# Minibinder variants against a Bacillota histidine kinase

A tryptophan on a loop marks one end of the binding site on this histidine kinase from Bacillota. From there the site runs across hydrophobic strand residues to a second loop bearing a methionine, an aspartate and a glycine. All structures and binding effects described here are computed, not measured.

Target sequence, which may be a single domain of the kinase: MISKAAFCKPSGLESWRNFLNGLQEESTHGIFLMVAENTFFDYTILQPLFKEYKTLIFGGIFPGVIFEDDYYIEGVIGCSIGQPIHLEAIQSLEQFVPSNDTQGSMLILVDGRTYHIANFLYKIFETSGNGRGFIGGGAGSLHNQQQPVLFSQEGWLEQGAIIVRTTSFIGVGVGHGWQPMFGPLVVNSSEGNEIKEINWQKAFPYYQQLLWEKEKVRVEQANFFAVAKNYPFGMVKMDGSIIVRDPIRVEENGSIILVGEMPQNSIIMLLHGDKKHLISAAGEAVEQALTRYFELTNNKGKYVLMVDCISRALFLGEDFQKELRLIRQRIPKGIPLIGFLSFGEIGSNGDKYLEFYNKTTVVGVL

Starting minibinder, 78 residues: KPLEEMTLEELQEKLEELLEEFMRSVAEGKARLREIRRRGGAGMKEELRRAERENYAEHEAIYNKIVEVVKELYKLLR

Folding the sequences together gives this model.
Amino acid sequence: MISKAAFCKPSGLESWRNFLNGLQEESTHGIFLMVAENTFFDYTILQPLFKEYKTLIFGGIFPGVIFEDDYYIEGVIGCSIGQPIHLEAIQSLEQFVPSNDTQGSMLILVDGRTYHIANFLYKIFETSGNGRGFIGGGAGSLHNQQQPVLFSQEGWLEQGAIIVRTTSFIGVGVGHGWQPMFGPLVVNSSEGNEIKEINWQKAFPYYQQLLWEKEKVRVEQANFFAVAKNYPFGMVKMDGSIIVRDPIRVEENGSIILVGEMPQNSIIMLLHGDKKHLISAAGEAVEQALTRYFELTNNKGKYVLMVDCISRALFLGEDFQKELRLIRQRIPKGIPLIGFLSFGEIGSNGDKYLEFYNKTTVVGVL
Amino acid sequence: KPLEEMTLEELQEKLEELLEEFMRSVAEGKARLREIRRRGGAGMKEELRRAERENYAEHEAIYNKIVEVVKELYKLLR
């Protein structure tokens, strides 16, 4: 899929032009841009530049980008796509009608601030789940939340998505490393991303009770986010996997609001973070991706794409560098590591429903 | 004993038992997959696929029992 990748800290229009010229080859069918949020990126200047190229140019703005064993809050990674692709720019996730194309693997970028992501991913899987790989994540800016975050040469895609289809294989690995602390529990009342009741008790009072009983931690409405980020929920799926759900606020009625959806009657665990376990899980995700890619292609791969949650990186703090170094060490020499920090992650080997992950690392070998 | 005849306390106990059974099934399923991978061999891929389907079916059967208990609890607790 990717024929070339490069990292640059562009300072203006001409440095952008030089960067894009270096990515454009005769066989280039697309250029995927991962833009860290503090990068010089004036779209009113850059869109005309992008339109000078026949090649499809698209990408997103992220809190940071990953290049080899480090991450950057300023800079851009550009990926030349060396084979034919089908790019679909989606203006509304809610109104999305999937194509009947069931071929190939997908790169999926969503605006991480939008709603309806779960249903959008469900629609994609229903028409395209065939044992090939899916990778992607939510674009977003940590410090510039008003600005649009998904783009192509044709414009911004506010509250939208980009799907890139290819006949190439992607080997995918997913890992989070959050550990069960208490459960199982039943979400007996929920609506969308709102948990109303757990075990027939109001969600927030019950969560308060559990944290006090198990950890001697006091959580209140006023400090909710600061405390709850350390104690997310895990939704137990029918295949035995656990999907993390990130509680972000409390409503006056005692409901807990998540990033992502929680279906009624879900079986959940209360989770706790241990930095060592998170880092180990990222290493396992890389090994899963490499193993899967070898199974599909009998090849080591050419690039590793990492989609790592911004909230996970913030939780790890200084230890995020250790996670990146472990991942780099698990990747064979000569295979570059590239990626972005995301608002939610997408990853599947096509044998499971597409989930929108939180606090998780997704790795693709391509 | 039919679920419709159970008391609130009996349904809650049944739910706890089923939740424990579900989590044991998940843990045993994961262990089964790890053992298949450890052994390896020419038939490993087909053996994994069969085990994954069997795991999913077992998990789903227990989950369906949990949902039936949850439905009865809803009738009592509104």

The binder meets the target with two helices. Helix 1 presents L15, L19, F22, M23, V26 and K30, and helix 2 presents K45, Y56, H59, Y63, V70, L73, Y74 and L77. All mutations are in the binder. Each design is made from and compared with the parent, the best design so far, which is initially the starting sequence.

1. L to Y at position 15, together with L to V at position 73, is predicted to weaken binding. In the parent these leucines, one on each helix, both rest against target W200. The variant has no reliable modelled pose. Tyrosine may be too bulky or valine too short to fit around the indole ring, but the two effects cannot be separated.

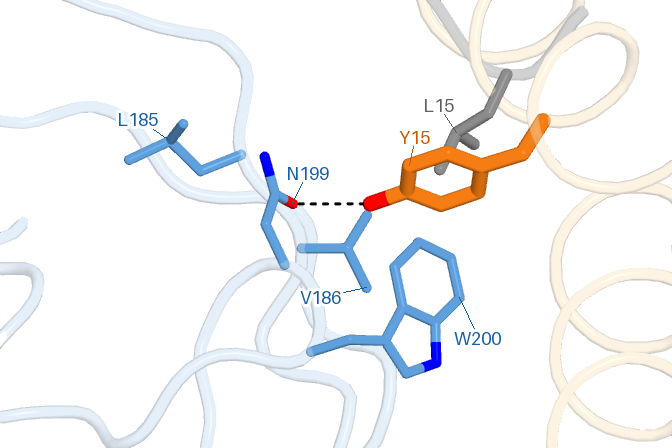
L to Y at position 15, with the old side chain in gray, the new one in orange and target L185, V186, N199 and W200 in blue. These views use one predicted model apiece and draw its polar contacts as dashes; the text counts only contacts that most of the models share.

2. Changing Y to W at position 63 also weakens predicted binding. This helix 2 tyrosine lies against target M238 and I267 and hydrogen bonds to the backbone of N265. The variant cannot be placed with confidence, but a larger ring without the hydroxyl is unlikely to preserve both the packing and the bond.

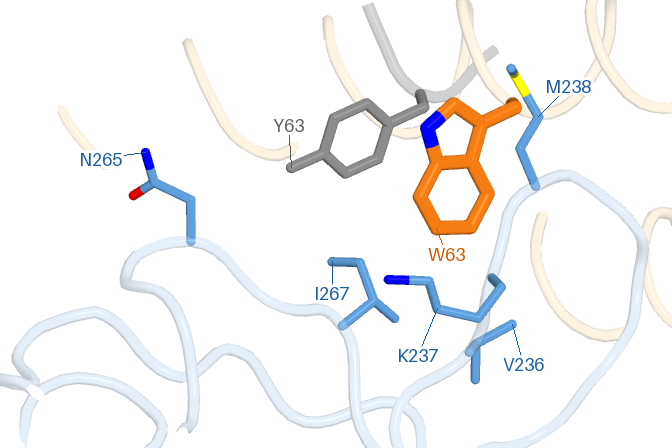
Y to W at position 63, near target M238, N265 and I267.

3. Y to I at position 56 is predicted to weaken binding greatly. The parent's Y56, on helix 2, covers target M238 and D239. No dependable pose shows what isoleucine does, though a short, branched side chain probably cannot replace the broad ring against this loop.

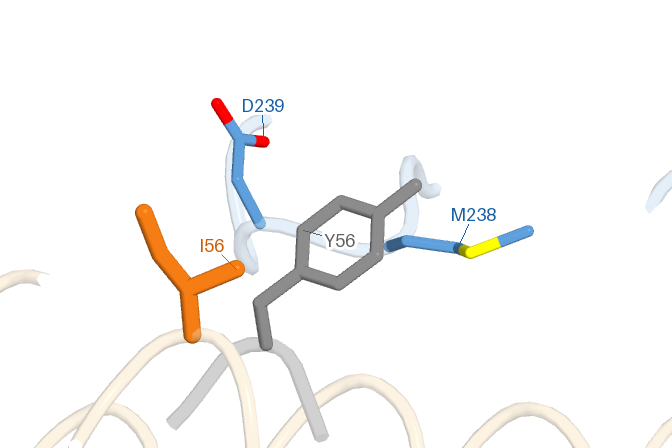
Y to I at position 56, beside target M238 and D239.

4. With M to V at position 23, binding is expected to weaken. The methionine extends from helix 1 to target P184 and V236. Valine has less reach and is less comfortable in a helix. Either could explain the loss, although the variant's placement is uncertain.

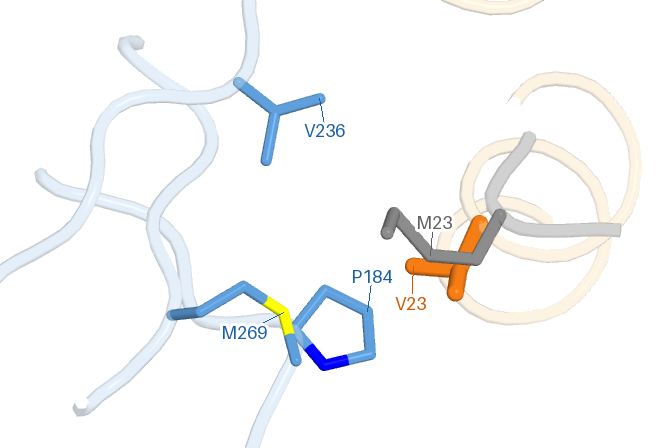
M to V at position 23, with target P184, V236 and M269.

5. Combining M to R at position 23 with V to E at position 26 sharply weakens predicted binding. In the parent, M23 touches target P184 and V236, while V26 sits against target G240. The new contacts are unresolved. A likely cost is bringing charged groups onto a largely nonpolar surface, but neither mutation is tested alone.

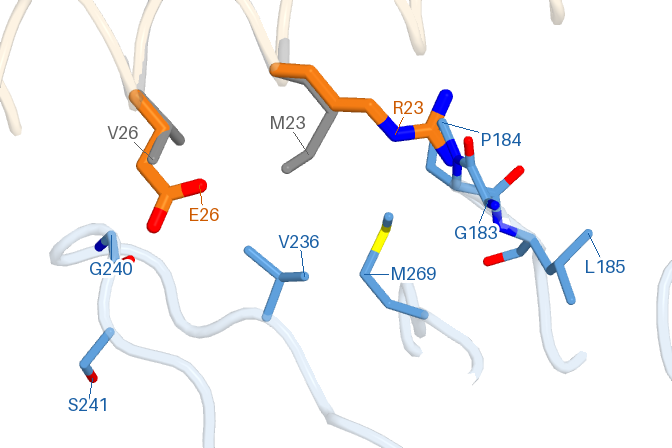
M to R at position 23 and V to E at position 26, laid onto the parent's pose near target P184, V236, G240 and M269.

6. K to Y at position 45 is predicted to weaken binding. This helix 2 lysine lies against target E295, away from the main patch. Tyrosine removes a positive charge beside an acidic residue, which may matter, though there is no trustworthy pose to support the idea.

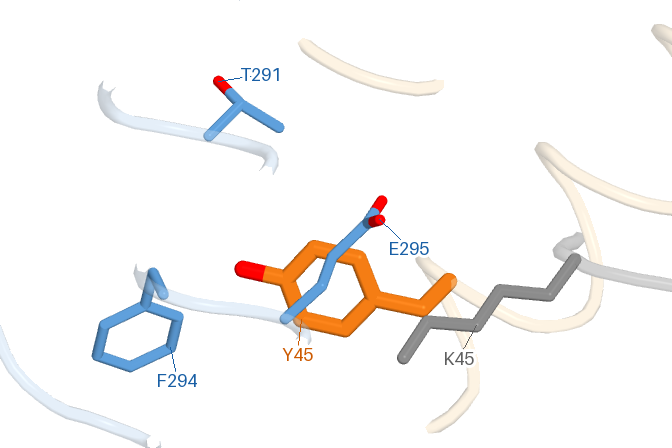
K to Y at position 45, near target T291, F294 and E295.

7. L to W at position 19 is predicted to strengthen binding. On helix 1, the leucine contacts target P184, V186 and I267. Tryptophan keeps P184 and I267, gives up V186 and reaches V236 and M269, so wider hydrophobic coverage may account for the gain. The binder also shifts: its L15 moves from target W200 to P184, its F22 trades target I267 for G240, its H59 gains target D239, and its M23 leaves target P184. This design becomes the parent.

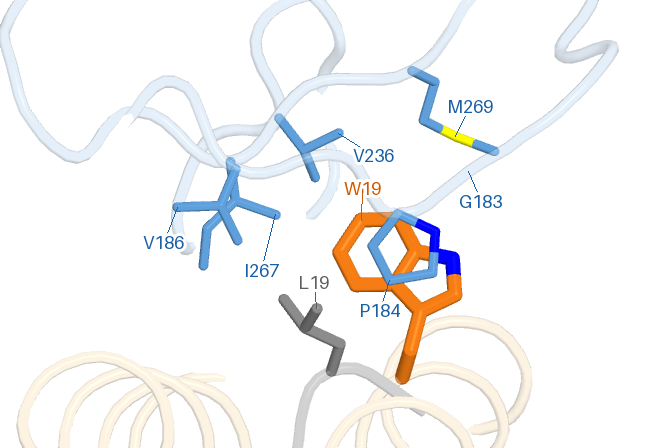
L to W at position 19, among target P184, V186, V236, I267 and M269.

8. W to L at position 19, paired with L to K at position 77, is predicted to weaken binding severely. The first mutation removes the ring that spans target P184, V236, I267 and M269, and the second puts a charge where a helix 2 leucine meets target W200. No reliable pose emerges. Undoing the previous gain plausibly costs something, and the lysine may add to it by disturbing the nonpolar packing around W200.

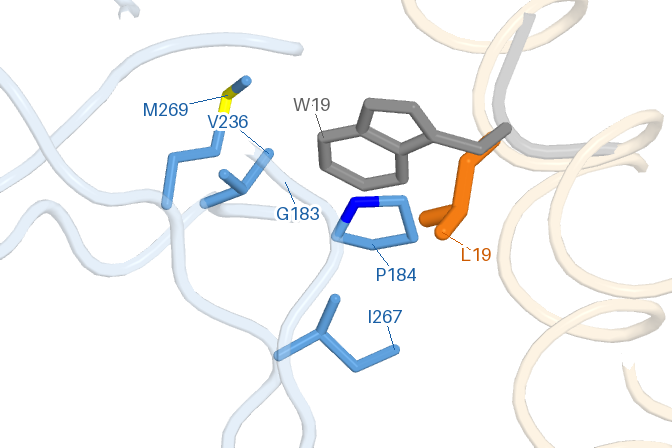
W to L at position 19, laid onto the parent's pose beside target P184, V236, I267 and M269.

9. Y to G at position 74 leaves predicted binding about the same. In the parent, this helix 2 tyrosine touches target N188, W200 and N265, with hydrogen bonds to N265 and the N188 backbone. Glycine only grazes W200, and binder L15 loses target P184. Despite its contacts, the tyrosine seems to bring little net benefit. The parent is kept.

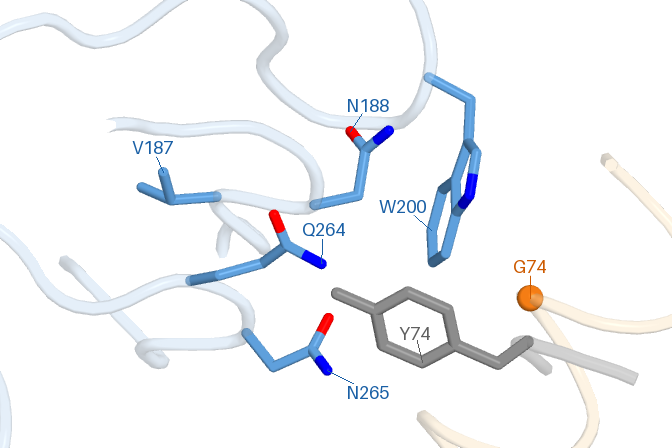
Y to G at position 74, with target N188, W200, Q264 and N265.

10. With V to I at position 26, binding is expected to strengthen. Valine touches only target G240, whereas isoleucine, one carbon larger, also reaches V236 and perhaps fills the space better. Nearby, binder M23 gains target P180 and M269, and binder H59 moves from target D239 to M238. Binder W19 and F22 lose target V236 and G240, respectively. The new parent carries W19 and I26.

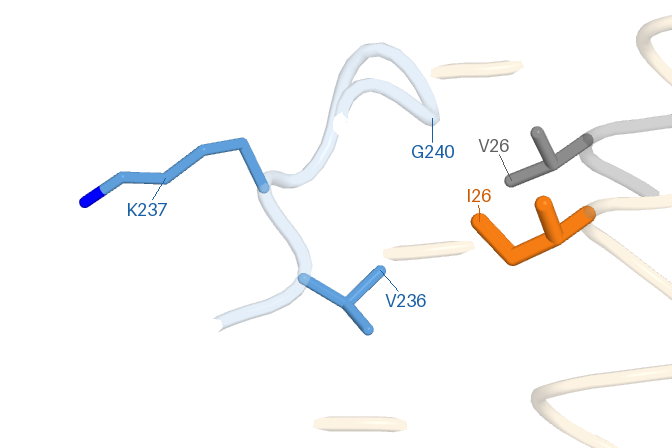
V to I at position 26, next to target V236, K237 and G240.

11. Changing Y to D at position 74 has little effect on predicted binding. Aspartate gives up the tyrosine's contacts with target N188 and N265 but stays against W200 and forms a hydrogen bond to it. One set of interactions may simply offset the other, and the parent stays as it is.

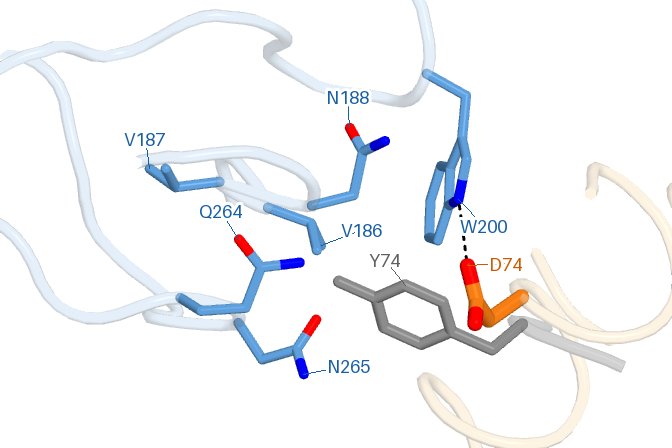
Y to D at position 74, near target N188, W200 and N265.

12. N to T at position 55, together with L to P at position 73, greatly weakens predicted binding. In the parent, N55 only brushes target M238 and L73 rests on target W200. Neither replacement holds a steady contact. The pose shifts, with binder W19 exchanging target G183 for V236 and binder M23 losing target P180 and M269. Proline is the likelier cause, since it lacks the backbone NH used in helical hydrogen bonding, but the design does not isolate it.

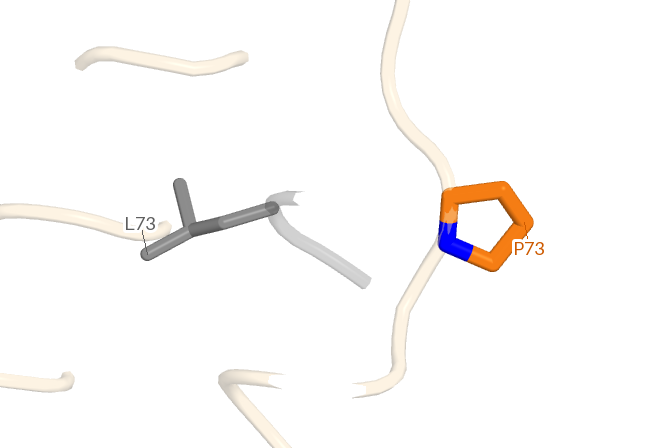
L to P at position 73, with the old binder laid onto the new pose and no target residue near enough to draw.

13. W to L at position 19, paired with Y to D at position 74, is predicted to strengthen binding. Leucine keeps target P184 and I267, drops G183 and M269, and regains V186. Aspartate replaces the tyrosine's contacts with a hydrogen bond to target W200. Binder L15 moves from target P184 to V186 and W200, binder F22 recovers target I267, and binder M23 loses target P180 and M269. Aspartate alone is neutral in design 11, and tryptophan beats leucine in design 7, so the preference at position 19 appears to depend on context. With I26 and D74 present, the smaller residue may let helix 1 settle better. This design becomes the parent, carrying L19, I26 and D74.

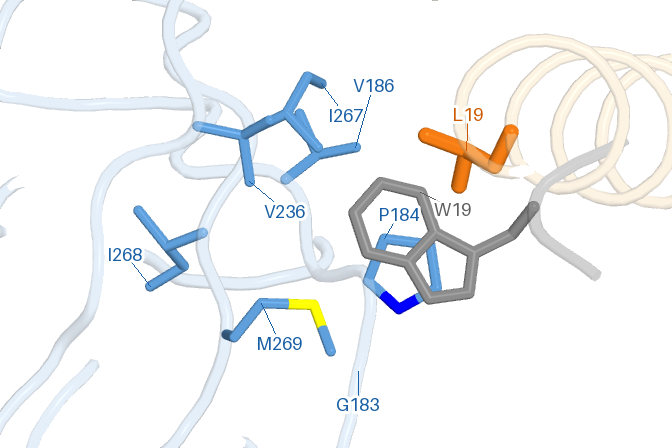
W to L at position 19, among target P184, V186, I267 and M269.

14. Predicted binding is essentially unchanged by H to S at position 59. The helix 2 histidine lies against target M238, which serine hardly reaches. Binder M23 gains target V236 and binder I26 gains M238, which may compensate. The mutation is not carried forward.

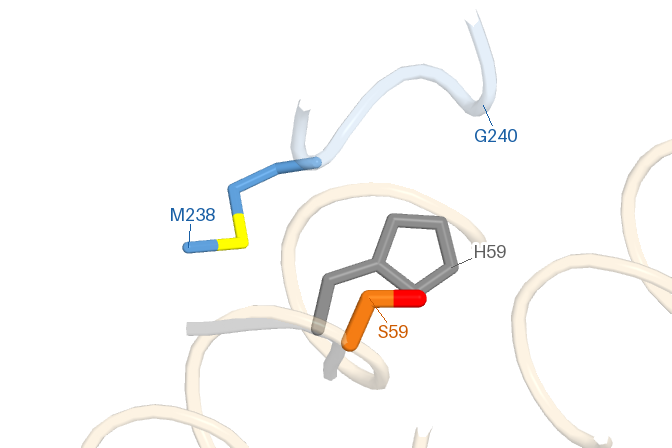
H to S at position 59, beside target M238 and G240.

15. H to M at position 59, with Y to K at position 63, is predicted to weaken binding. Methionine maintains the contact with target M238. Lysine keeps only target I267, losing the tyrosine's packing against M238 and N265 and its bond to the N265 backbone. Binder Y56 also loses target D239. These changes point to position 63, in line with design 2, although neither mutation is tested separately.

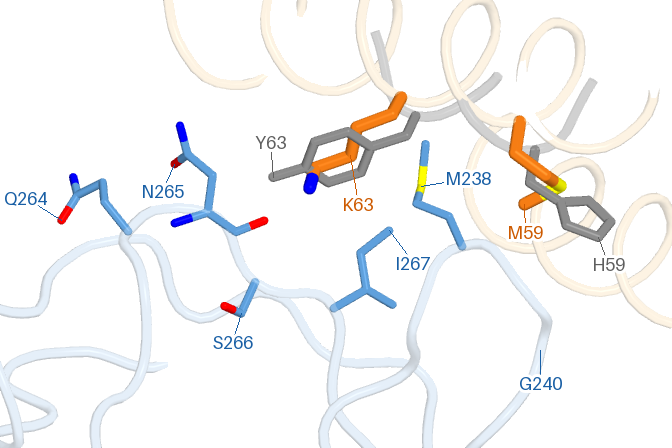
Y to K at position 63 and H to M at position 59, near target M238, G240, N265 and I267.

Design 13 is the best overall. It differs from the start by V to I at position 26 and Y to D at position 74, and it is predicted to bind far more strongly, with a confidently modelled interface.

Final sequence: KPLEEMTLEELQEKLEELLEEFMRSIAEGKARLREIRRRGGAGMKEELRRAERENYAEHEAIYNKIVEVVKELDKLLR

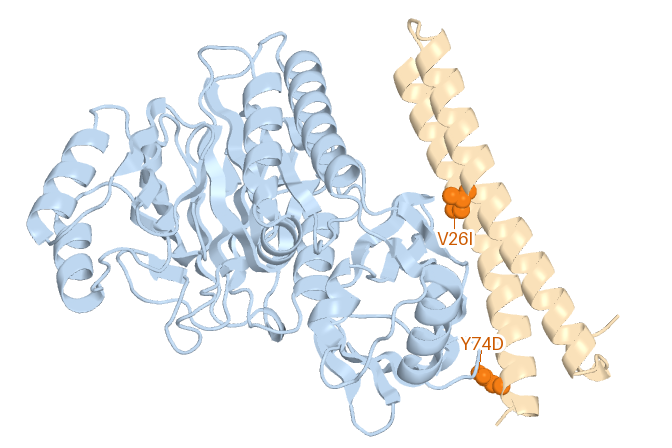
The final complex, with the target in pale blue, the binder in pale orange and the side chains that differ from the start, I26 and D74, as orange spheres.

The predictions favor a hydrophobic face on helix 1. Binder L19, F22 and M23 together cover target P184, V186, V236, M238 and I267, while binder I26 and K30 meet target G240, the lysine bonding to its backbone. Methionine is preferred to valine at position 23, and isoleucine to valine at position 26. Position 19 suits leucine or tryptophan, depending on the rest of the interface.

On helix 2, the predictions favor tyrosine at position 56, against target M238 and D239, and at position 63, where it combines packing with a bond to the target N265 backbone. Target W200 is best surrounded by aliphatic side chains, here binder L15, V70, L73 and L77. Positions 59 and 74 tolerate small residues, and D74 offers W200 a hydrogen bond. Lysine is preferred to tyrosine at position 45, though it is not among the final contacts. The changes to avoid are replacing Y56 or Y63 and shortening M23, along with, on the weaker evidence of paired mutations, charges at positions 23, 26 and 77, tyrosine at position 15, and valine or proline at position 73.